Substitutions in a minibinder against a DUF3788 domain-containing protein

The target is a DUF3788 domain-containing protein from Sphaerochaeta, and the chain shown may be only one domain of it.

Target sequence: MWHLMFSEDQAPSLNQMSEFVGSERKRWDHLNEYLQGTYHVTPSIEYSSCSAQPGWNVKYRKGGKSLCTLYPLKDSFIALVVVGPKNDEQVAFEMEAGLFSSSVSNTFAKAKPMSMGRWLMIEAVDDDVLEDIKHLISIRLAS

Starting binder, 91 residues: MRRVELTPEQEELVRREARRAGDPAVGIVYGVQYKDVLFALIVDPETGDLVDMLPVGAPPDLDELEIEEAAPDLYLFLERNGAAKVARRLN

In silico complex, binder last:
């Protein structure tokens, strides 16, 4: 549905994305403001034709690395975060120690460890998950 | 997105570089061009699942960040649609 509201030639603003995110817009707005303020980065609003998550999304990058990609959904959003191969052991240890919410730990366990890392698609369902997203991004940058 | 025949040298490199606990990667290797990046896919022939995915070619001036960002797009598409099924359907 999102990809039908804005064609590839009609980039939305962050405010228009926030309106679509709807009931989760406070978390969407907070995460966007947190990333910009904490890491001094600007969002890049980009179009994906990929059928898994088609339409306009928000990319954050720092120091030549992808920090995350945010996909607006109706009344929700997904954050794509990479756990790099160098960080996989640390993150797995923290997951087993119970330092992440169960939904994020489950997402990590189901994601395949590839040579390039693990790609985690995390739906932001509550504030604990949002804090987990922030923590994973901080680990990404520390590496 | 299109299928590309890998050279024997590319296939050998992929099997050596694929993440394994000291063992060579096992599976069928496919080449897939996505955006400006040539990816090698290693697919389990019995399950059809993706075992690994690595970049094996790109224009020499392509930013490494572009490779890094193209990879999850392809990965997510393959996970949703079945890696073997996608590889078979590409020309």

Every structure here, and every gain, loss or tie in binding, is a computational estimate and not a measurement.

The first mutant carries E68Q and E79Y, both in the binder's second helix. In the starting design, E68 hydrogen-bonds to the backbone of the target's S66 and forms a salt bridge with its R140, while E79 packs against the target's K112 and pairs with its charge. Think of E68Q plus E79Y as a large predicted downgrade to binding, so the starting design remains the running best. The model settles on no reliable placement for this mutant, so there are no new contacts to read. A likely factor is that both substitutions remove a negative charge that faced a positive one.

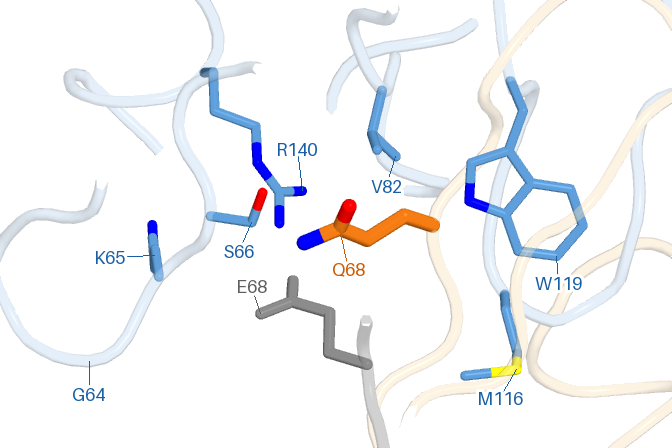
Mutant E68Q in orange over the old side chain in gray, laid onto the earlier design's pose, with target residues G64, K65, S66, V82, M116, W119 and R140 in blue. Only one of the repeated predictions is pictured each time, with dashes for its possible hydrogen bonds; the text goes by what most predictions agree on, which may be fewer bonds.

The next mutant combines D23N, in a loop, with D73E, in helix 2. D23 has no lasting contact with the target, and D73 only grazes the target's S48, C50 and Y71. The D23N and D73E pair is predicted to boost affinity for the target, and both substitutions are carried forward into a new running best. N23 now hydrogen-bonds to the backbone of P113, while E73 makes light contact with S48, C50 and K59. E69 gives up its packing on R61. The new hydrogen bond may help, but the two substitutions were not separated.

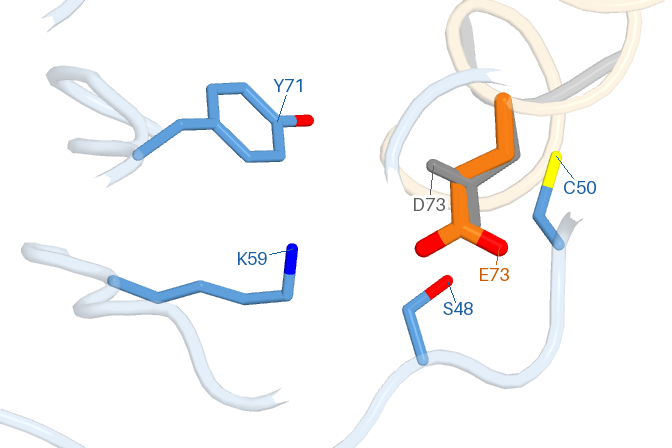
Mutant D73E with target residues S48, C50, K59 and Y71.

A71F and P72Y sit side by side in helix 2. A71 packs on the target's M116 and W119, and P72 on its L80 and W119. With A71F and P72Y, the binder likely ranks far below the running best, which is kept. F71 adds M114 to its contacts, and Y72 keeps its packing and gains hydrogen bonds to K59 and T69. Elsewhere, E17 loses a backbone hydrogen bond to S115 and M53 loses W119. Two large rings may crowd this surface, though the contact list alone doesn't explain so large a drop.

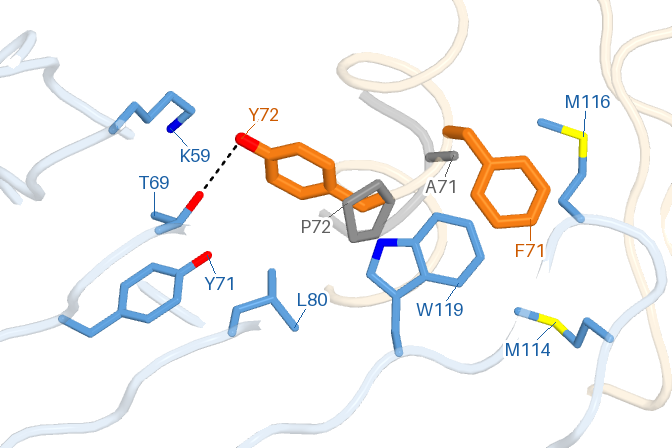
Mutant P72Y and A71F with target residues K59, T69, Y71, L80, M114, M116 and W119.

This mutant pairs P72T with Y75F, again in helix 2. P72 covers L80 and W119 of the target, and Y75 lies against M114 and W119. Quality check passed, mutant P72T plus Y75F, predicted affinity flag: flat. The running best stays. T72 loses L80 but hydrogen-bonds to W119 while still packing on it, and F75 keeps both of its neighbors. Binder residues M53 and A71 lose their packing on W119. The retained aromatic ring at 75 probably helps to hold the balance.

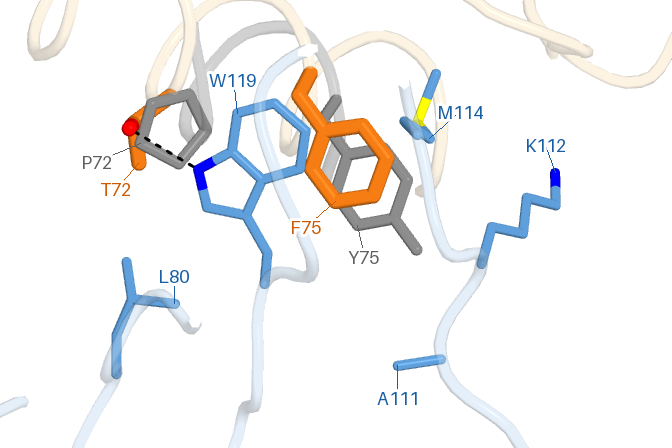
Mutant Y75F and P72T with target residues L80, A111, K112, M114 and W119.

Y75F returns, now with F77A. Y75 packs on the target's M114 and W119, and F77, two residues along the helix, packs on C50. Think of Y75F plus F77A as a neutral pair for predicted binding; the running best is unchanged. F75 keeps the same packing. A77 is too small to do more than graze C50, S51 and A52, but the binder's N81 picks up a hydrogen bond to S51. That new polar contact may offset the lost ring.

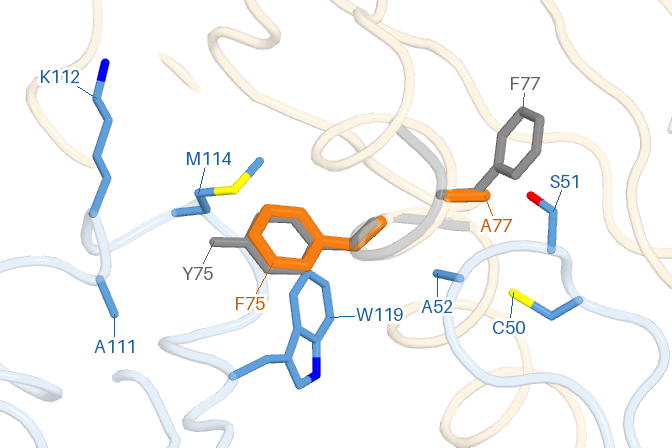
Mutant Y75F and F77A with target residues C50, S51, A52, A111, K112, M114 and W119.

Here P72F is joined by L76Q. P72 packs on the target's L80 and W119, and L76, one helical turn further on, rests against M121. The P72F and L76Q pair is predicted to compromise affinity for the target, so neither substitution is kept. F72 holds the same two contacts as the proline did. Q76 leaves M121 for A52, and E69 loses its packing on K59. A plausible reason is the polar glutamine replacing a greasy leucine beside a greasy methionine.

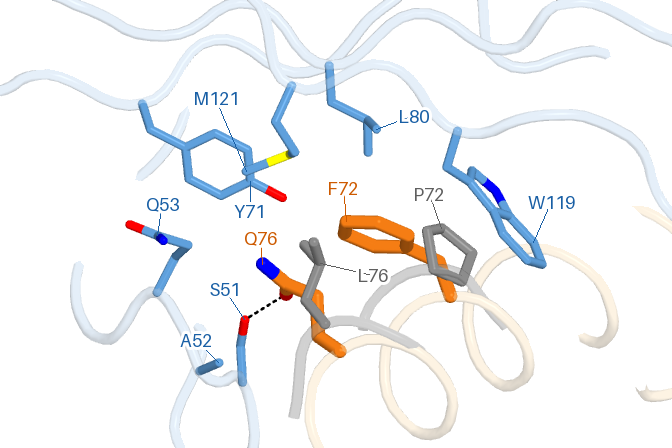
Mutant L76Q and P72F with target residues S51, A52, Q53, Y71, L80, W119 and M121.

L76F and F77W change neighboring residues of helix 2. As before, L76 packs on M121 and F77 on C50. With L76F and F77W, the binder likely ranks alongside the running best, which stays in place. F76 now reaches W119 as well as M121, and W77 covers C50 and S51. Y34 gains packing on C50 and a hydrogen bond to its backbone, and E73 gains a hydrogen bond to S48, but E79 loses its salt bridge with K112. The gains and that loss may roughly cancel.

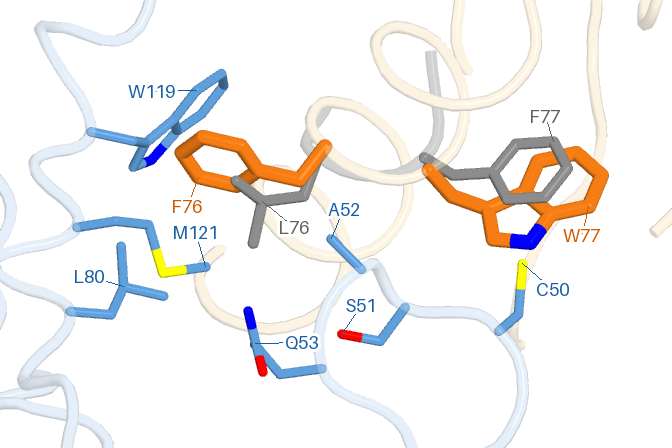
Mutant L76F and F77W with target residues C50, S51, A52, Q53, L80, W119 and M121.

A18Q is in helix 1 and D52N in strand 3. A18 makes a backbone hydrogen bond to the target's S115. D52 packs on M114 and S115 and hydrogen-bonds to S115, both to its backbone and to the residue itself. Quality check passed, mutant A18Q plus D52N, predicted affinity flag: up. Both substitutions are carried forward, giving a new running best. N52 keeps both hydrogen bonds but not the packing, and Q18 finds no lasting contact. E17's side chain now bonds to and packs on S115, and Y75 packs on K112. N23 loses its bond to P113. Asparagine may suit S115 because it bonds without carrying a charge, but the pair was not split.

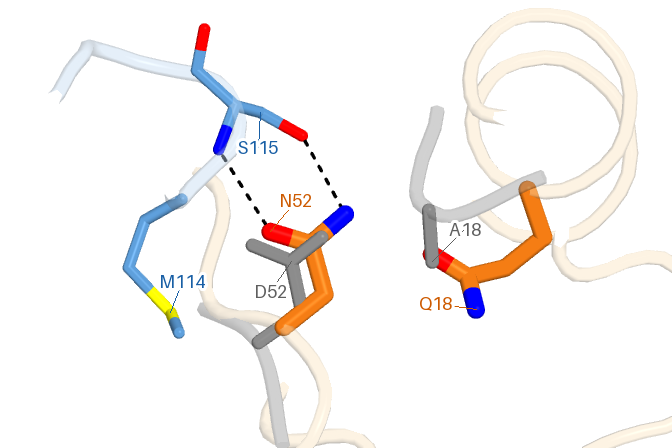
Mutant D52N and A18Q with target residues M114 and S115.

Next come Y34E, in strand 1, and P72M, in helix 2. In the running best, Y34 packs on the target's C50 and P72 on its L80 and W119. Think of Y34E plus P72M as a predicted downgrade to binding; the running best stands. M72 keeps both contacts, but E34 has no stable partner. Further off, E68 loses its bond to the S66 backbone, E69 its packing on K59, and Y75 its bond to the K112 backbone. Swapping an aromatic ring for an unpaired charge is a likely part of the cost.

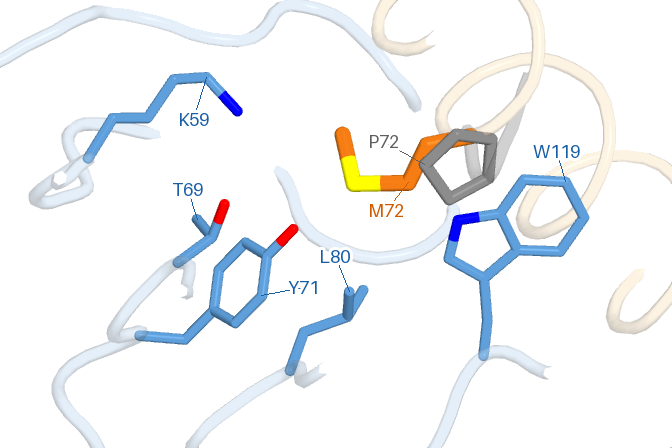
Mutant P72M with target residues K59, T69, Y71, L80 and W119.

E68D and E69N alter two adjacent acids in helix 2. E68 bonds to the S66 backbone and pairs with R140; E69 packs on K59 and forms a salt bridge with R61, although the target's acidic E46 is also close. The E68D and E69N pair is predicted to compromise affinity severely, and the running best is kept. D68 holds R140 but loses S66, N69 holds K59 but loses the R61 salt bridge, and Y75 no longer packs on K112. E73 gains a hydrogen bond to S48. The shorter acid and the lost charge probably both matter, in unknown shares.

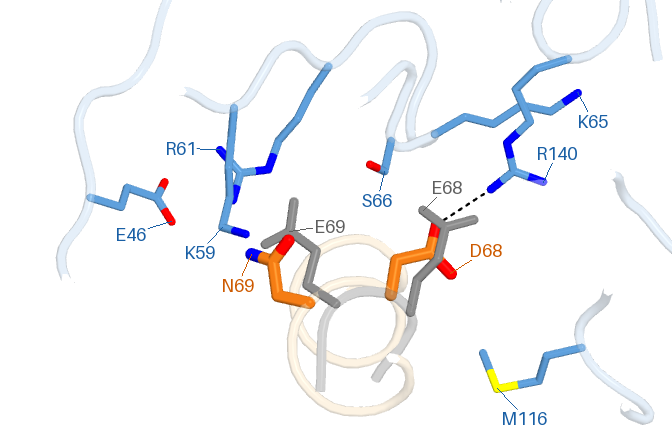
Mutant E68D and E69N with target residues E46, K59, R61, K65, S66, M116 and R140.

L54T, in strand 3, is combined with Y75F. L54 merely brushes the target's S115. Y75 now does more than it did in the earlier design: it hydrogen-bonds to the backbone of K112 and packs on K112, M114 and W119. With L54T and Y75F, the binder likely ranks far below the running best, which remains. T54 still brushes S115, and F75 keeps M114 and W119 but loses K112. E17 stops packing on S115, while E73 gains a salt bridge with K59. Losing the tyrosine's hydroxyl may contribute, but the contacts don't account for the size of the drop.

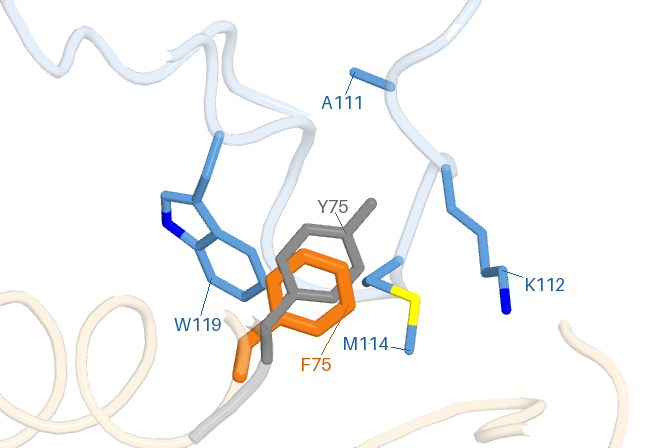
Mutant Y75F with target residues A111, K112, M114 and W119.

Y75F and L76Q are now tried together. Y75 has the K112, M114 and W119 contacts just described, and L76 packs on M121. Quality check passed, mutant Y75F plus L76Q, predicted affinity flag: down. The running best is retained. F75 again loses K112, while Q76 touches A52 as well as M121, and R80 loses its packing on A52. As in the earlier L76Q mutant, a polar side chain beside M121 looks like a poor match, though Y75F may share the blame.

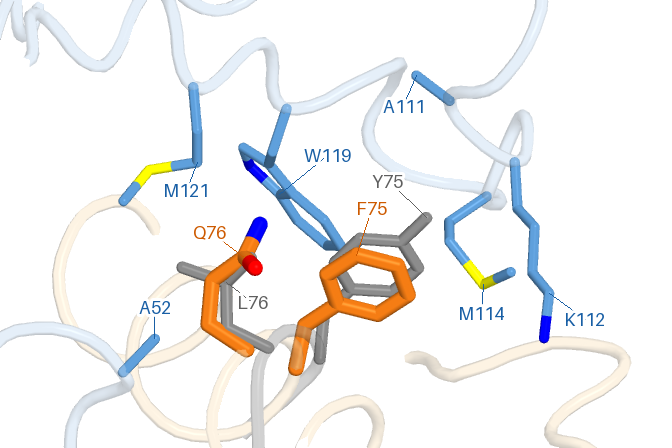
Mutant Y75F and L76Q with target residues A52, A111, K112, M114, W119 and M121.

This mutant has E68Y and P72I. E68 serves the S66 backbone and R140, and P72 covers L80 and W119. Think of E68Y plus P72I as a large predicted downgrade to binding, with the running best unchanged. Y68 packs on S66, V82 and W119 and hydrogen-bonds to W119, and I72 packs just as the proline did. Y75 loses both its K112 contacts, and E79 stops packing on K112. The likeliest cause is that R140 has lost its negative partner, which the new aromatic contacts don't replace.

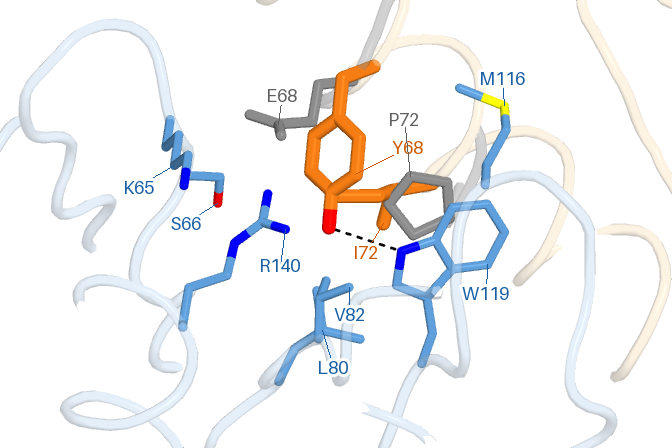
Mutant E68Y and P72I with target residues K65, S66, L80, V82, M116, W119 and R140.

E69K and E73P come next, one helical turn apart. E69 packs on K59 and pairs with R61, while E73 lightly touches S48 and C50. The E69K and E73P pair is predicted to compromise affinity severely, so the running best is untouched. No trustworthy arrangement of this mutant emerges, and its contacts can't be read. Lysine at 69 would put a positive charge near K59 and R61, which are positive themselves, and that is a probable source of trouble.

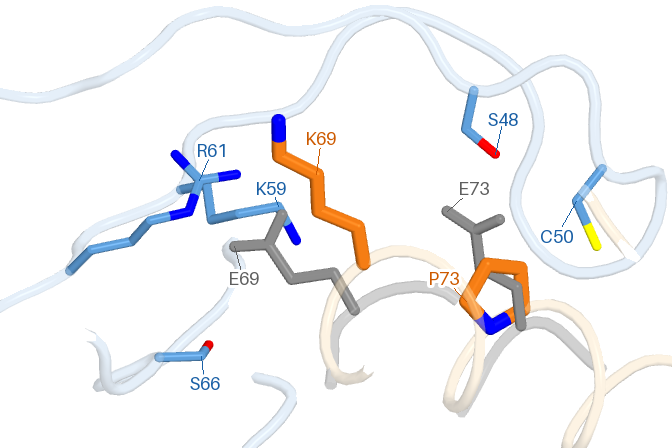
Mutant E69K and E73P with target residues S48, C50, K59, R61 and S66.

P72A is paired with E79Y. P72 packs on L80 and W119, and E79 packs on K112 and forms a salt bridge with it. With P72A and E79Y, the binder likely ranks below the running best, which is kept. A72 still reaches W119 but not L80, and Y79 makes no lasting contact. E68 loses its bond to S66, and Y75 loses K112 altogether. The missing negative charge beside K112 is a reasonable suspect.

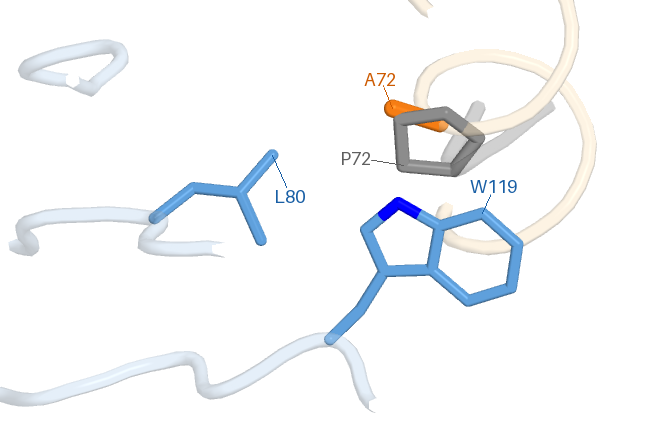
Mutant P72A with target residues L80 and W119.

L65Y and L76Y place tyrosines near the two ends of helix 2's contact surface. L65 packs on R61, K65 and S66 of the target, and L76 on M121. Quality check passed, mutant L65Y plus L76Y, predicted affinity flag: flat. The running best stays. Y65 adds G64 to its packing, along with a backbone-to-backbone hydrogen bond there. Y76 packs on A52, W119 and M121 and bonds to the W119 backbone. Y75 loses its K112 contacts, which may cancel these gains.

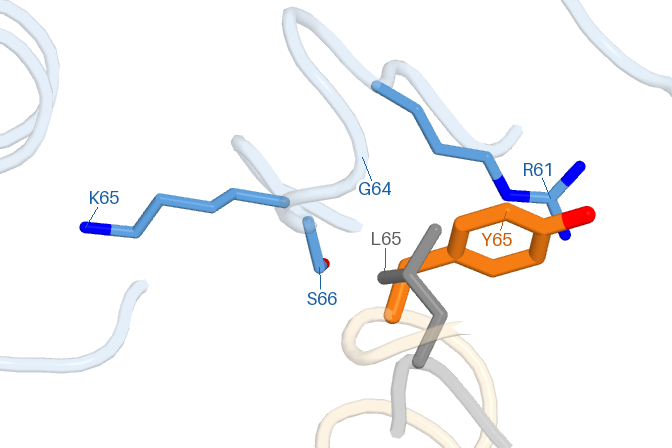
Mutant L65Y with target residues R61, G64, K65 and S66.

V51S, in strand 3, accompanies E69M. V51 only skims the target's P113 and M114, whereas E69 packs on K59 and pairs with R61. Think of V51S plus E69M as a large predicted downgrade to binding; the running best holds. S51 skims M114 alone. M69 packs on K59, R61 and S66 but has no charge to offer. E73 gains a salt bridge with K59, and F77 packs on C50, while Y75 and E79 both lose packing on K112. More surface contact at 69 apparently doesn't make up for the lost charge pairing.

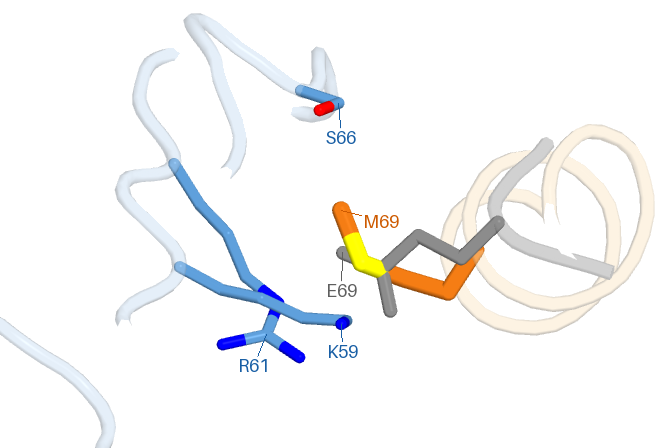
Mutant E69M with target residues K59, R61 and S66.

E69Y is tested with E73V. E69 is the partner of K59 and R61, and E73 lightly touches S48 and C50. The E69Y and E73V pair is predicted to compromise affinity for the target, and the running best remains. Y69 packs on K59, R61 and S66 and hydrogen-bonds to R61, and V73 packs on C50. The contacts look richer, yet two negative charges near a basic patch are gone, which may explain the loss.

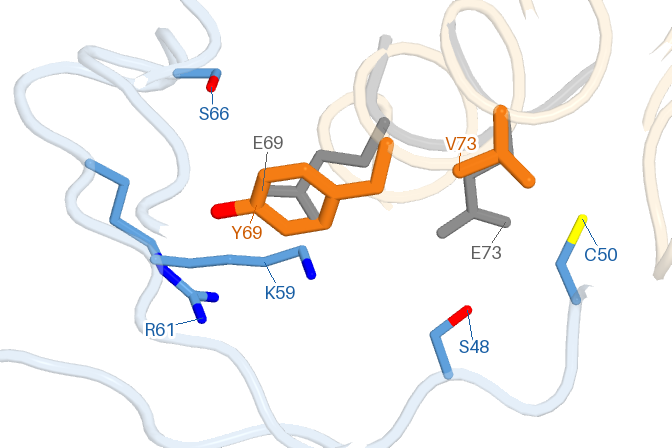
Mutant E69Y and E73V with target residues S48, C50, K59, R61 and S66.

N52F, in strand 3, is combined with E69D, in helix 2. N52 makes two hydrogen bonds to S115, one of them to its backbone, and E69 has the K59 and R61 contacts already described. With N52F and E69D, the binder likely ranks far below the running best, which is kept. F52 packs on S115 but makes neither bond. D69 retains every contact of the glutamate. E17 loses S115 entirely, and L65 loses S66. Replacing a hydrogen-bonding side chain with a greasy ring beside a serine is the likelier cause, though E69D is not cleared.

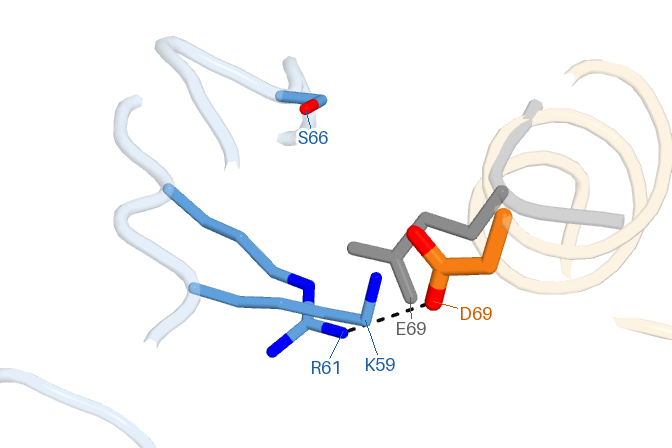
Mutant E69D with target residues K59, R61 and S66.

The overall best is therefore the mutant with A18Q, D23N, D52N and D73E, predicted to bind far better than the starting design.

Best binder sequence: MRRVELTPEQEELVRREQRRAGNPAVGIVYGVQYKDVLFALIVDPETGDLVNMLPVGAPPDLDELEIEEAAPELYLFLERNGAAKVARRLN

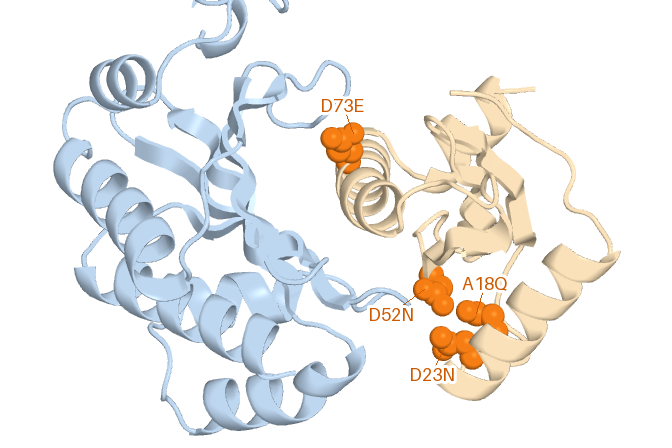
The whole complex, with the target in pale blue, the binder in pale orange and the side chains that differ from the start as orange spheres.

What does this target want from a binder? The predictions favor acids in helix 2 facing its basic residues: glutamate at 68 for S66 and R140, at 69 for K59 and R61, and at 79 for K112. Every mutant that changes one of these is predicted to lose, though always with a second substitution present. Even aspartate, at 68 or 69, appears only in losing pairs.

At position 52, near S115, a small side chain that can hydrogen-bond looks best. Asparagine came in with a gain and phenylalanine with a large loss, each alongside another substitution. Position 76, against M121, favors a greasy or aromatic side chain: phenylalanine and tyrosine appear in neutral pairs, glutamine in two losing ones. Position 75 wants an aromatic ring for M114 and W119. Whether it also needs the tyrosine's hydroxyl is unsettled, since phenylalanine was neutral in the earlier design and part of losing pairs in the later one.

Position 77 is forgiving, with alanine and tryptophan both in neutral pairs. At 72, proline is the safe choice: threonine was tolerated, while tyrosine, phenylalanine, methionine, isoleucine and alanine all sit in losing pairs whose other member may be responsible. The predictions advise against removing or reversing the acids, placing glutamine against M121, and judging a substitution by added packing alone. Several losing mutants gained contacts.